User: The target is a (2Fe-2S)-binding protein.

Target sequence: MPHPVAKRSAVPPGTTLRVEVDGVEVLLCNVDGEIYAVEDLCTHDGGPLDQGELQGCRIMCPRHGALFDVTSGRALTLPAVVPLPTYEVRIEGDDIFVEV

Starting antibody Fv, numbered sequentially along each chain: VH: QVQLVQSGAEVKKPGSSVKVSCKASGGSLSDFQVSWVRQAPGQGLEWMGWIWAIFDVRNYAQKFQGRVIITADESSNTAYMELNSLKSEDTAVYYCAKSSQPTPFDEDEEDHGALTIWGQGTMVTVSS VL: DIVLTQTPLSLPVSLGDQASISCRSSQSLEDDDDDTLLHWYLQKPGQSPKLLIYKVSNRESGVPDRFSGSGSGTDFTLKISRVEAEDLGVYFCSQPGPFLKITFGAGTKLELK

Co-folded model of the target and the binder:
């Protein structure tokens, strides 16, 4: 059984929160009330994604401006071509659980 | 060839707002990133923000955060820049400009981010 | 945030002179894995700016070969081998910052003596 990684209330709609889960840096993303989890690492250059603002389901890599869809991990623009790793999220009350 | 045509000059009072339009022709506004850049008389260029309409993503310069709203209307192929709470220091020529854009998933396409096509500019004068 | 410093701010010349304009960044723009995205624009009197050089040294289409760009790290230079009347105006360097937030140098006015 995984332990809770964050409170749902700590990730309001339209925001992100970086957490560490079993040695993996994970970005929790609240897209219109739904929590998604992606690896907090741009697949193009390794830059952290948590410094950018979430805009809808899109987040931008800080260095080269690659866009990703956080609901699927899909790379939307060059220079990124490899999708972000995604992780399953389960919500129980105010507790967020992520399976890495 | 893409062209950007801007709305005409405006005279505004302090505290009011201005909304400048930028109509694209020869290409779809959705296919590229549009930046807004201003230039006060006798001064340099100052980037204000951009919009990438197809993804509904935008960023603003920190100086303008909270006062500028950049939008796009795909049906009219027009981008807009609205600047609120105008001050005399906002007197400037306002330009829209197209950046070079990556094509999705085309690794051979260069994306250098330079502003390749500029509108003709819109003079906004803020005075009592 | 990256600051671009241009020198000189004013460059008086005679037609036919060589001209050299410097742009210095507050941080290295070099990354071994990436292109250096330092660009140059020319704004002629009464006109919109126009792209002149992209990625340090690449001339935009229609730009005469008397224009050349060079540099690396923090130091970049635009050179004009023989100044012509149509080259007069203000030159700006630029680079996209984090999240593609663009910055400009203050400009260098190329003008007749």
């Amino acid at each position: 059984m995984p332990h809770p990684v964050a409170k749902r209330s700590a990730v309001p709609p339209g925001t992100t929160l970086r957490v560490e889960v079993d040695g993996v840096e994970v970005l929790l993303c609240n897209v219109d009330g739904e929590i998604y989890a992606v690896e907090d690492l741009c697949t193009h250059d390794g830059g952290p994604l948590d410094q950018g603002e979430l805009q809808g389901c899109r987040i931008m890599c800080p260095r080269h401006g690659a866009l990703f869809d956080v609901t699927s991990g899909r790379a939307l623009t060059l220079p990124a071509v490899v999708p972000l790793p995604t992780y399953e999220v389960r919500i129980e009350g105010d507790d967020i659980f992520v399976e890495v | 060839q893409v062209q950007l045509v801007q709305s005409g000059a405006e005279v505004k009072k302090p505290g009011s707002s201005v909304k400048v339009s930028c109509k694209a022709s020869g290409g779809s506004l959705s296919d590229f990133q549009v930046s807004w850049v201003r230039q006060a008389p006798g001064q340099g260029l100052e980037w204000m923000g951009w919009i990438w309409a197809i993804f509904d993503v935008r960023n603003y310069a920190q100086k303008f955060q909270g006062r500028v709203i950049i939008t796009a209307d795909e049906s009219s192929n027009t981008a807009y820049m609205e600047l609120n709470s105008l001050k005399s220091e906002d007197t400037a020529v306002y330009y829209c400009a197209k950046s070079s854009q990556p094509t999705p998933f085309d690794e051979d396409e260069e994306d250098h981010g330079a502003l390749t096509i500029w509108g003709q500019g819109t003079m906004v004068t803020v005075s009592s | 945030d990256i600051v671009l410093t241009q020198t000189p701010l004013s460059l008086p010349v005679s037609l036919g002179d060589q001209a050299s304009i410097s742009c210095r960044s507050s941080q290295s723009l070099e990354d071994d894995d990436d292109d250096t995205l330092l660009h140059w624009y020319l704004q002629k009197p009464g006109q919109s700016p126009k792209l002149l050089i992209y990625k340090v040294s690449n001339r935009e289409s229609g730009v005469p070969d008397r224009f050349s760009g060079s540099g690396s790290g923090t130091d970049f230079t635009l050179k004009i081998s023989r100044v012509e009347a149509e080259d007069l105006g203000v030159y700006f360097c630029s680079q996209p910052g984090p999240f593609l937030k663009i910055t400009f140098g203050a400009g260098t006015k190329l003008e007749l003596k």

Every structure and binding effect here comes from computation, not experiment.

Do VH V57Y and T103L together improve predicted affinity?

Reply: Yes, predicted affinity improves, making this the current lead. VH V57 packs against target Q55, R58 and L67. Tyrosine keeps those contacts, reaches I59 and M60, and hydrogen-bonds to the E53 backbone, although VH N59 loses its bond to target Q55. VH 103 only grazes target L78 either way, so tyrosine is the likelier contributor.

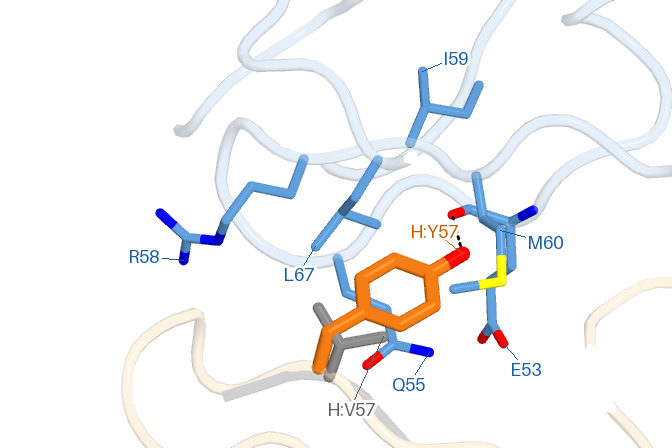
VH V57Y with target E53, Q55, I59 and M60, showing the old side chain gray, the new orange and target residues blue. In every panel, a dashed line is a polar contact in that particular model; the text counts only contacts that most of the models share.

User: Say we engineer VH Y57R, R58G and D111I into that lead. Gain, loss or no real change?

Reply: A large predicted loss. The variant has no reliable pose, so its contacts are unknown. Giving up the tyrosine's packing and placing arginine near target R58 may both hurt.

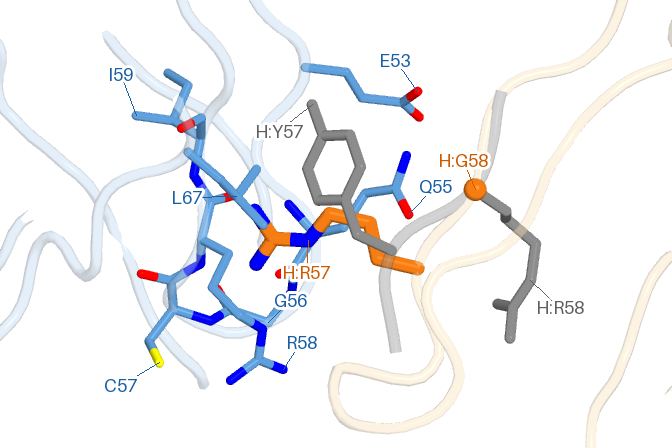
VH Y57R and R58G, laid onto the earlier pose, with target E53, Q55 and R58.

User: Is the lead with VH W50I, VH F55D and VL F99N worth synthesizing for tighter binding?

Reply: No, it is predicted to bind far worse, and its placement is uncertain. Three aromatic contacts are at stake: VH W50 on target M60, VH F55 on target R58, L67, L76 and T77, and VL F99 around target P62. Smaller side chains probably cover these surfaces poorly.

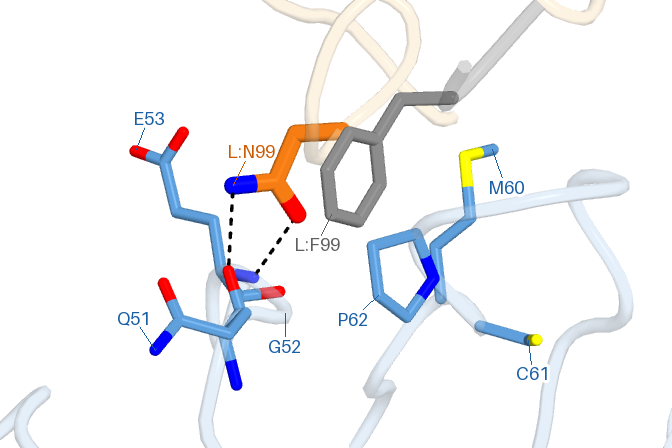
VL F99N with target Q51, G52, M60 and P62.

User: With VH P102G, VH P104V and VL P98W, would the lead lose grip?

Reply: No, its modelled grip tightens, and this becomes the current lead. VH G102 and V104 form backbone hydrogen bonds with target L78 and L76 respectively, plausibly because removing proline frees a backbone NH. The valine also extends packing to target A75. VL W98 rests against target H64 and P79, where proline only brushed P62.

VH Q101 gains hydrogen bonds to target T77 and the G65 backbone, while VL F99 leaves target Q51, G52 and M60. No replacement can be credited alone.

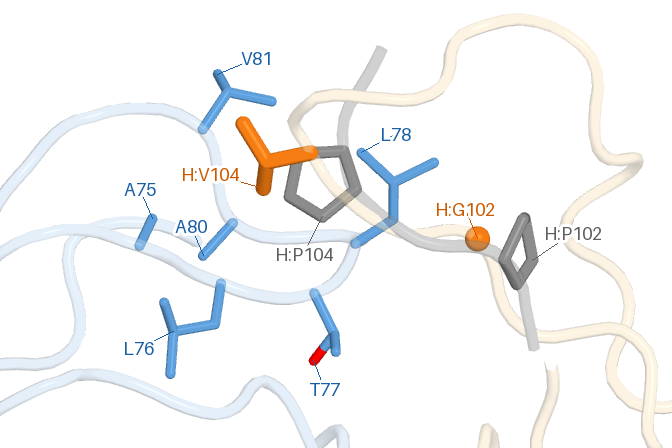
VH P104V and P102G with target A75, L76, T77 and L78.

User: What would you expect from VH R58E, G102V and L103D?

Reply: Expect much weaker binding. VH 58 keeps its backbone bond to target Q55, and VH 103 stays peripheral. However, VH V102 loses glycine's bond to target L78, and VH Q101 loses its bonds to target G65 and T77. The loop probably sits less well.

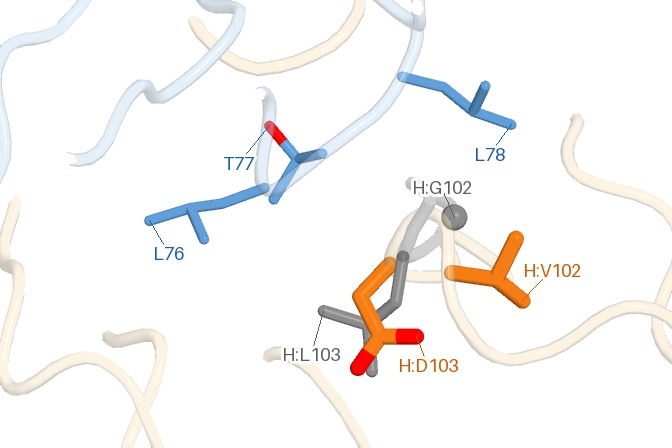
VH L103D and G102V with target L76, T77 and L78.

User: Do VH Y57E and Q101N strengthen or weaken the complex?

Reply: They weaken it greatly in the prediction, leaving no trustworthy pose. Glutamate lacks the ring that lies across target I59, M60 and L67. Asparagine may be too short for glutamine's bonds to target G65, T77 and L78.

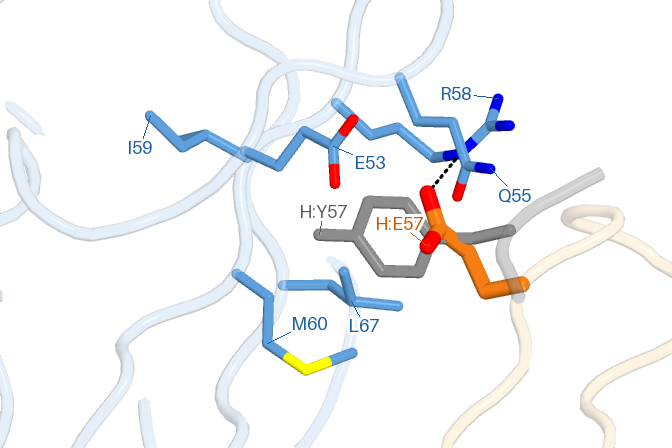
VH Y57E with target E53, I59, M60 and L67.

User: Can you tell me whether VH D56N, G102R and D111Y improve affinity?

Reply: No, computed affinity drops sharply. VH 56 still just skims target Q55. VH R102 keeps the backbone bond to target L78 and adds packing there, and VH Y111 reaches beyond L78 to P79. Yet VH Q101 loses its G65 and T77 bonds, suggesting that the added bulk displaces it.

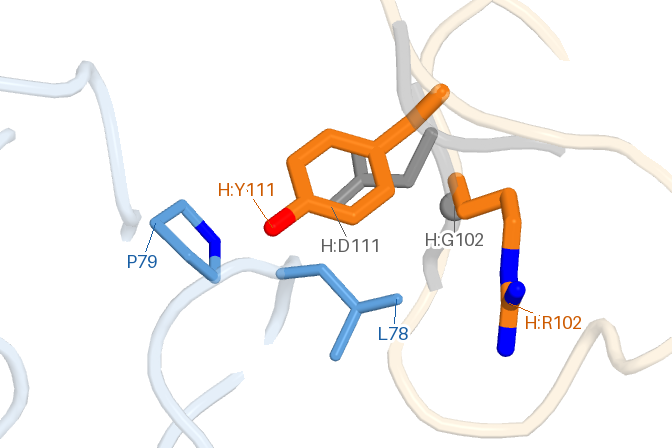
VH G102R and D111Y with target L78 and P79.

User: Say we introduce VH Y57F, VH G102Y and VL L100P. Gain, loss or neither?

Reply: A predicted loss. Phenylalanine preserves tyrosine's packing but has no hydroxyl for the target E53 backbone. VH Y102 retains the bond to target L78, and VL P100 drops leucine's contact with target R63. VL F99 gains a backbone bond to target P62, but VH Q101 again loses G65 and T77.

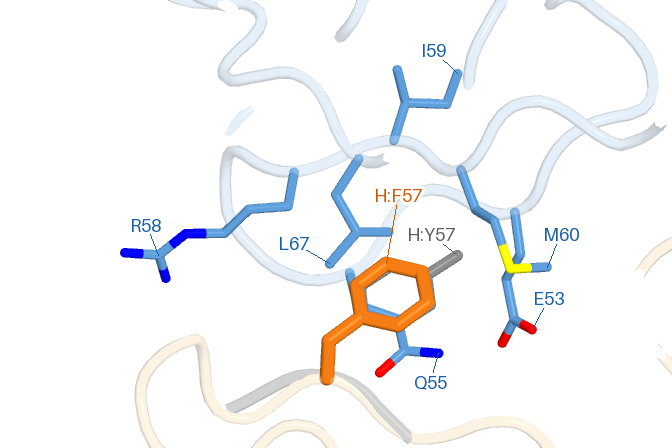
VH Y57F with target E53, Q55, M60 and L67.

User: Is a variant with VH L103Y and VL D33M worth making?

Reply: No, it is predicted to bind worse. VL D33 hydrogen-bonds to target H44, whereas methionine, a poor hydrogen-bond partner, packs against D45 instead. VH Y103 merely grazes target L76, and VH Q101 loses its bond to target G65.

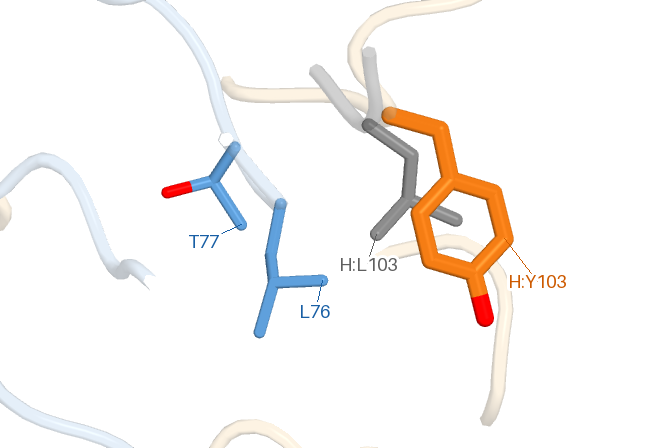
VH L103Y with target L76 and T77.

User: Would VH W50F, F55I and R58P loosen the grip?

Reply: Yes, the modelled grip loosens greatly, with no dependable pose. The smaller side chains may cover target M60, L67 and L76 less well, and proline could disrupt the backbone bond from VH 58 to target Q55.

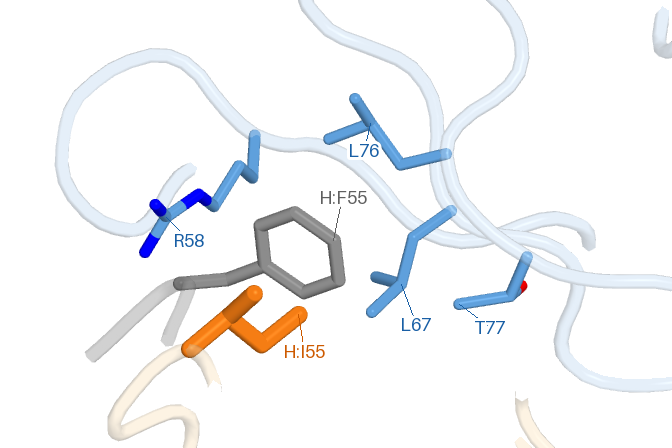
VH F55I with target R58, L67, L76 and T77.

User: What would you expect from VH I54V, F55N and D111A?

Reply: Expect far weaker binding. VH N55 keeps the backbone bond to target R58 and the L67 contact, but loses the ring's packing on R58, L76 and T77. VH V54 and A111 make no lasting contact, and VH Q101 loses G65 and T77. A new salt bridge between VL D31 and target R63 apparently cannot compensate.

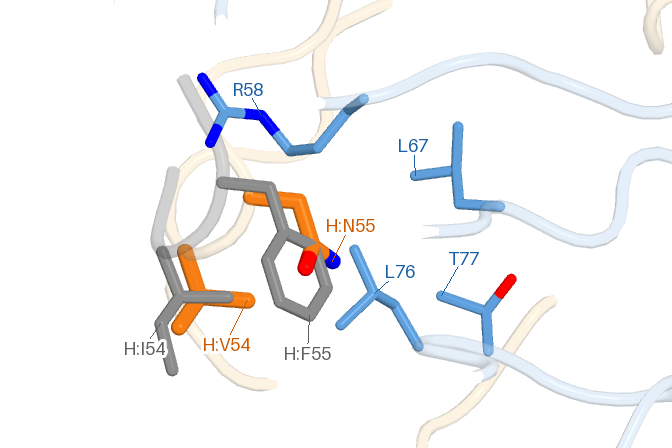
VH F55N and I54V with target R58, L67, L76 and T77.

User: Do VH Y57Q, VH Q101Y and VL F99Q strengthen or weaken the complex?

Reply: They are predicted to weaken it severely, and the pose is unresolved. The glutamines replace rings that pack around target M60 and on P79, while tyrosine at VH 101 probably cannot reproduce the amide's hydrogen bonds.

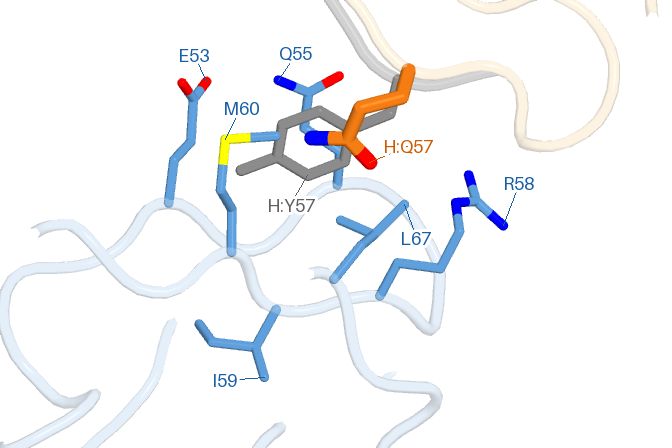
VH Y57Q with target E53, Q55, M60 and L67.

User: Do VH S30N, L103M and F105D improve affinity?

Reply: Yes, predicted affinity improves, and this is now the current lead. The contacts do not explain why. VH 30 and 105 have no lasting target contact before or after, and methionine brushes target L76, T77 and L78 just as leucine does.

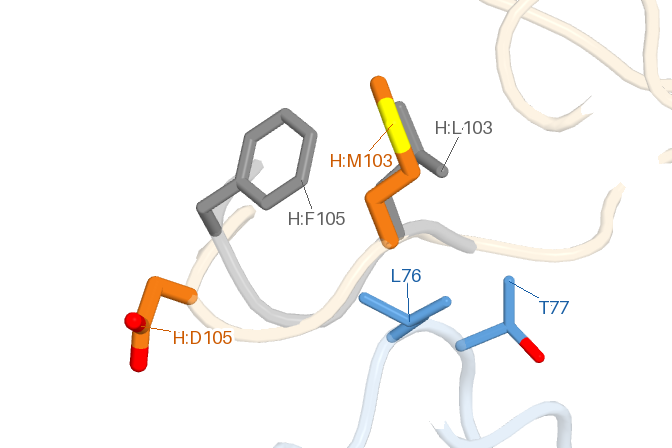
VH L103M and F105D with target L76 and T77.

User: Say we put VH Y57D and VL L100H into this lead. Gain, loss or neither?

Reply: A large computed loss, with a shifted pose. Aspartate forms a salt bridge with target R58 but gives up the E53 bond and the packing on I59, M60 and L67. VL L100 spans target M60 and P62 through G65, while histidine keeps only G65. A charge pair seems a poor trade for that coverage.

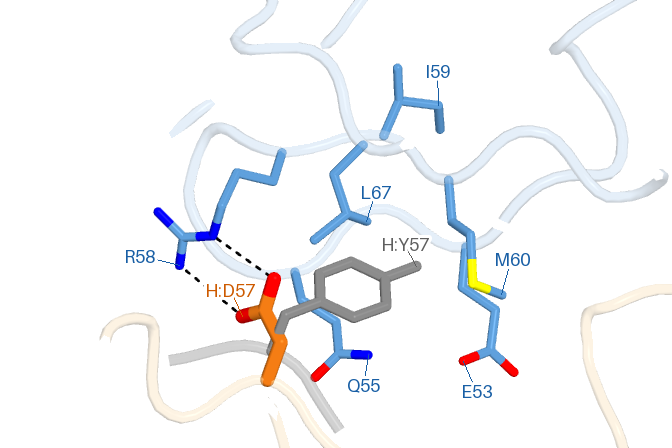
VH Y57D with target E53, R58, M60 and L67.

User: Is a variant with VH Y57V, VH D111M and VL D31T worth synthesizing?

Reply: No, predicted binding is far worse, and the pose moves. Returning to valine forfeits target E53, I59 and M60, reversing the contacts gained in the first step. VH M111 leaves target L78, and VL T31 trades a hydrogen bond to target H64 for packing on R63 and H64. VH Q101 swaps its G65 and T77 bonds for one to the H64 backbone.

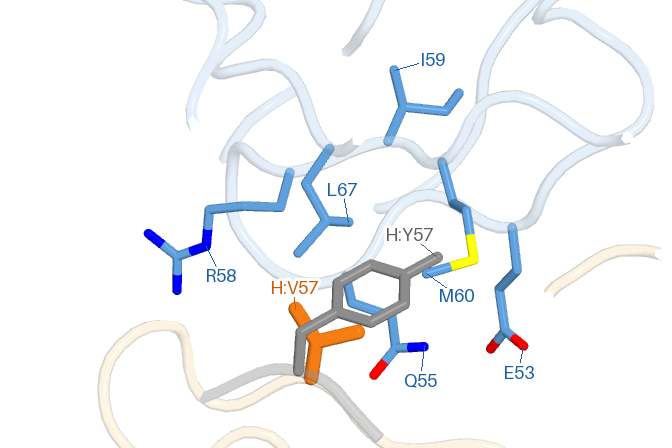
VH Y57V with target E53, I59, M60 and L67.

User: With VL D31I and L100N, would the lead lose grip?

Reply: Yes, its predicted grip loosens. Isoleucine cannot keep aspartate's hydrogen bond to target H64. Asparagine stays on target M60 and bonds to the P62 backbone, but loses leucine's wider packing. VH Q101 also loses its G65 and T77 bonds.

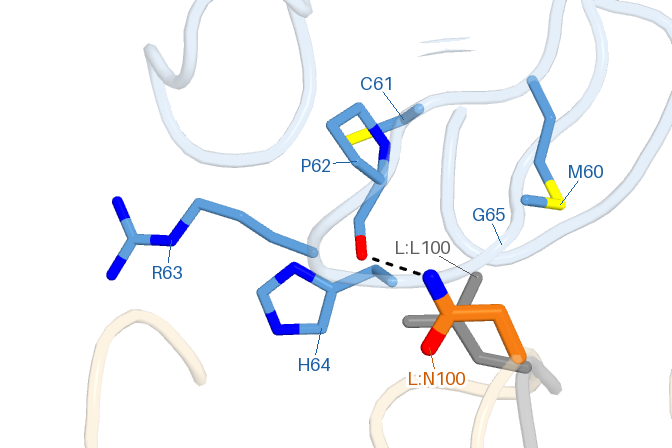
VL L100N with target M60, P62, R63, H64 and G65.

User: Which design comes out best, and what does this target want?

Reply: The best carries VH S30N, V57Y, P102G, T103M, P104V and F105D, plus VL P98W. It is predicted to bind far better than the start, with a confidently modelled interface.

Its sequence: VH: QVQLVQSGAEVKKPGSSVKVSCKASGGSLNDFQVSWVRQAPGQGLEWMGWIWAIFDYRNYAQKFQGRVIITADESSNTAYMELNSLKSEDTAVYYCAKSSQGMVDDEDEEDHGALTIWGQGTMVTVSS VL: DIVLTQTPLSLPVSLGDQASISCRSSQSLEDDDDDTLLHWYLQKPGQSPKLLIYKVSNRESGVPDRFSGSGSGTDFTLKISRVEAEDLGVYFCSQPGWFLKITFGAGTKLELK

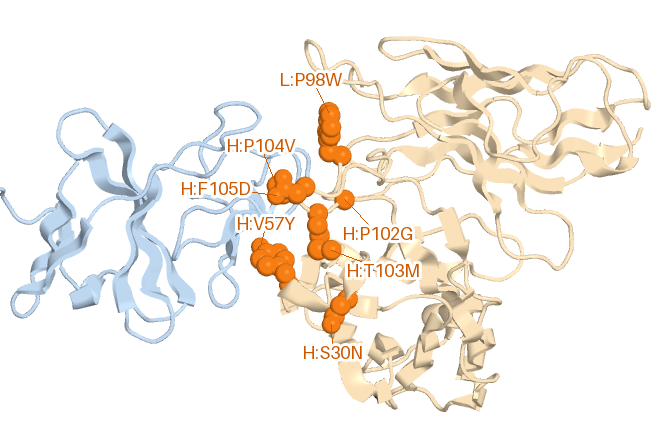
The final complex, with the target pale blue, the binder pale orange and changed side chains as orange spheres.

Since replacements come in groups, individual preferences are inferences. In CDR-H2, the predictions favor aromatics at VH 50, 52 and 55 over target M60, L67, L76 and T77. At VH 57 they favor tyrosine, which combines broad packing with a bond to the target E53 backbone.

In CDR-H3, they favor glycine at VH 102 and valine at 104 for backbone pairing with target L78 and L76, with VH D111 against L78. Glutamine at VH 101 looks central, since every weaker variant with a defined pose loses at least one of its hydrogen bonds.

On VL, they favor W98 and F99 against target P79, L100 across M60 to G65, and aspartates to hydrogen-bond with H44 and H64.

They argue against shrinking the interface aromatics or making them polar, putting charge at VH 57, adding bulk at VH 102, and removing the VL aspartates that meet the target's histidines.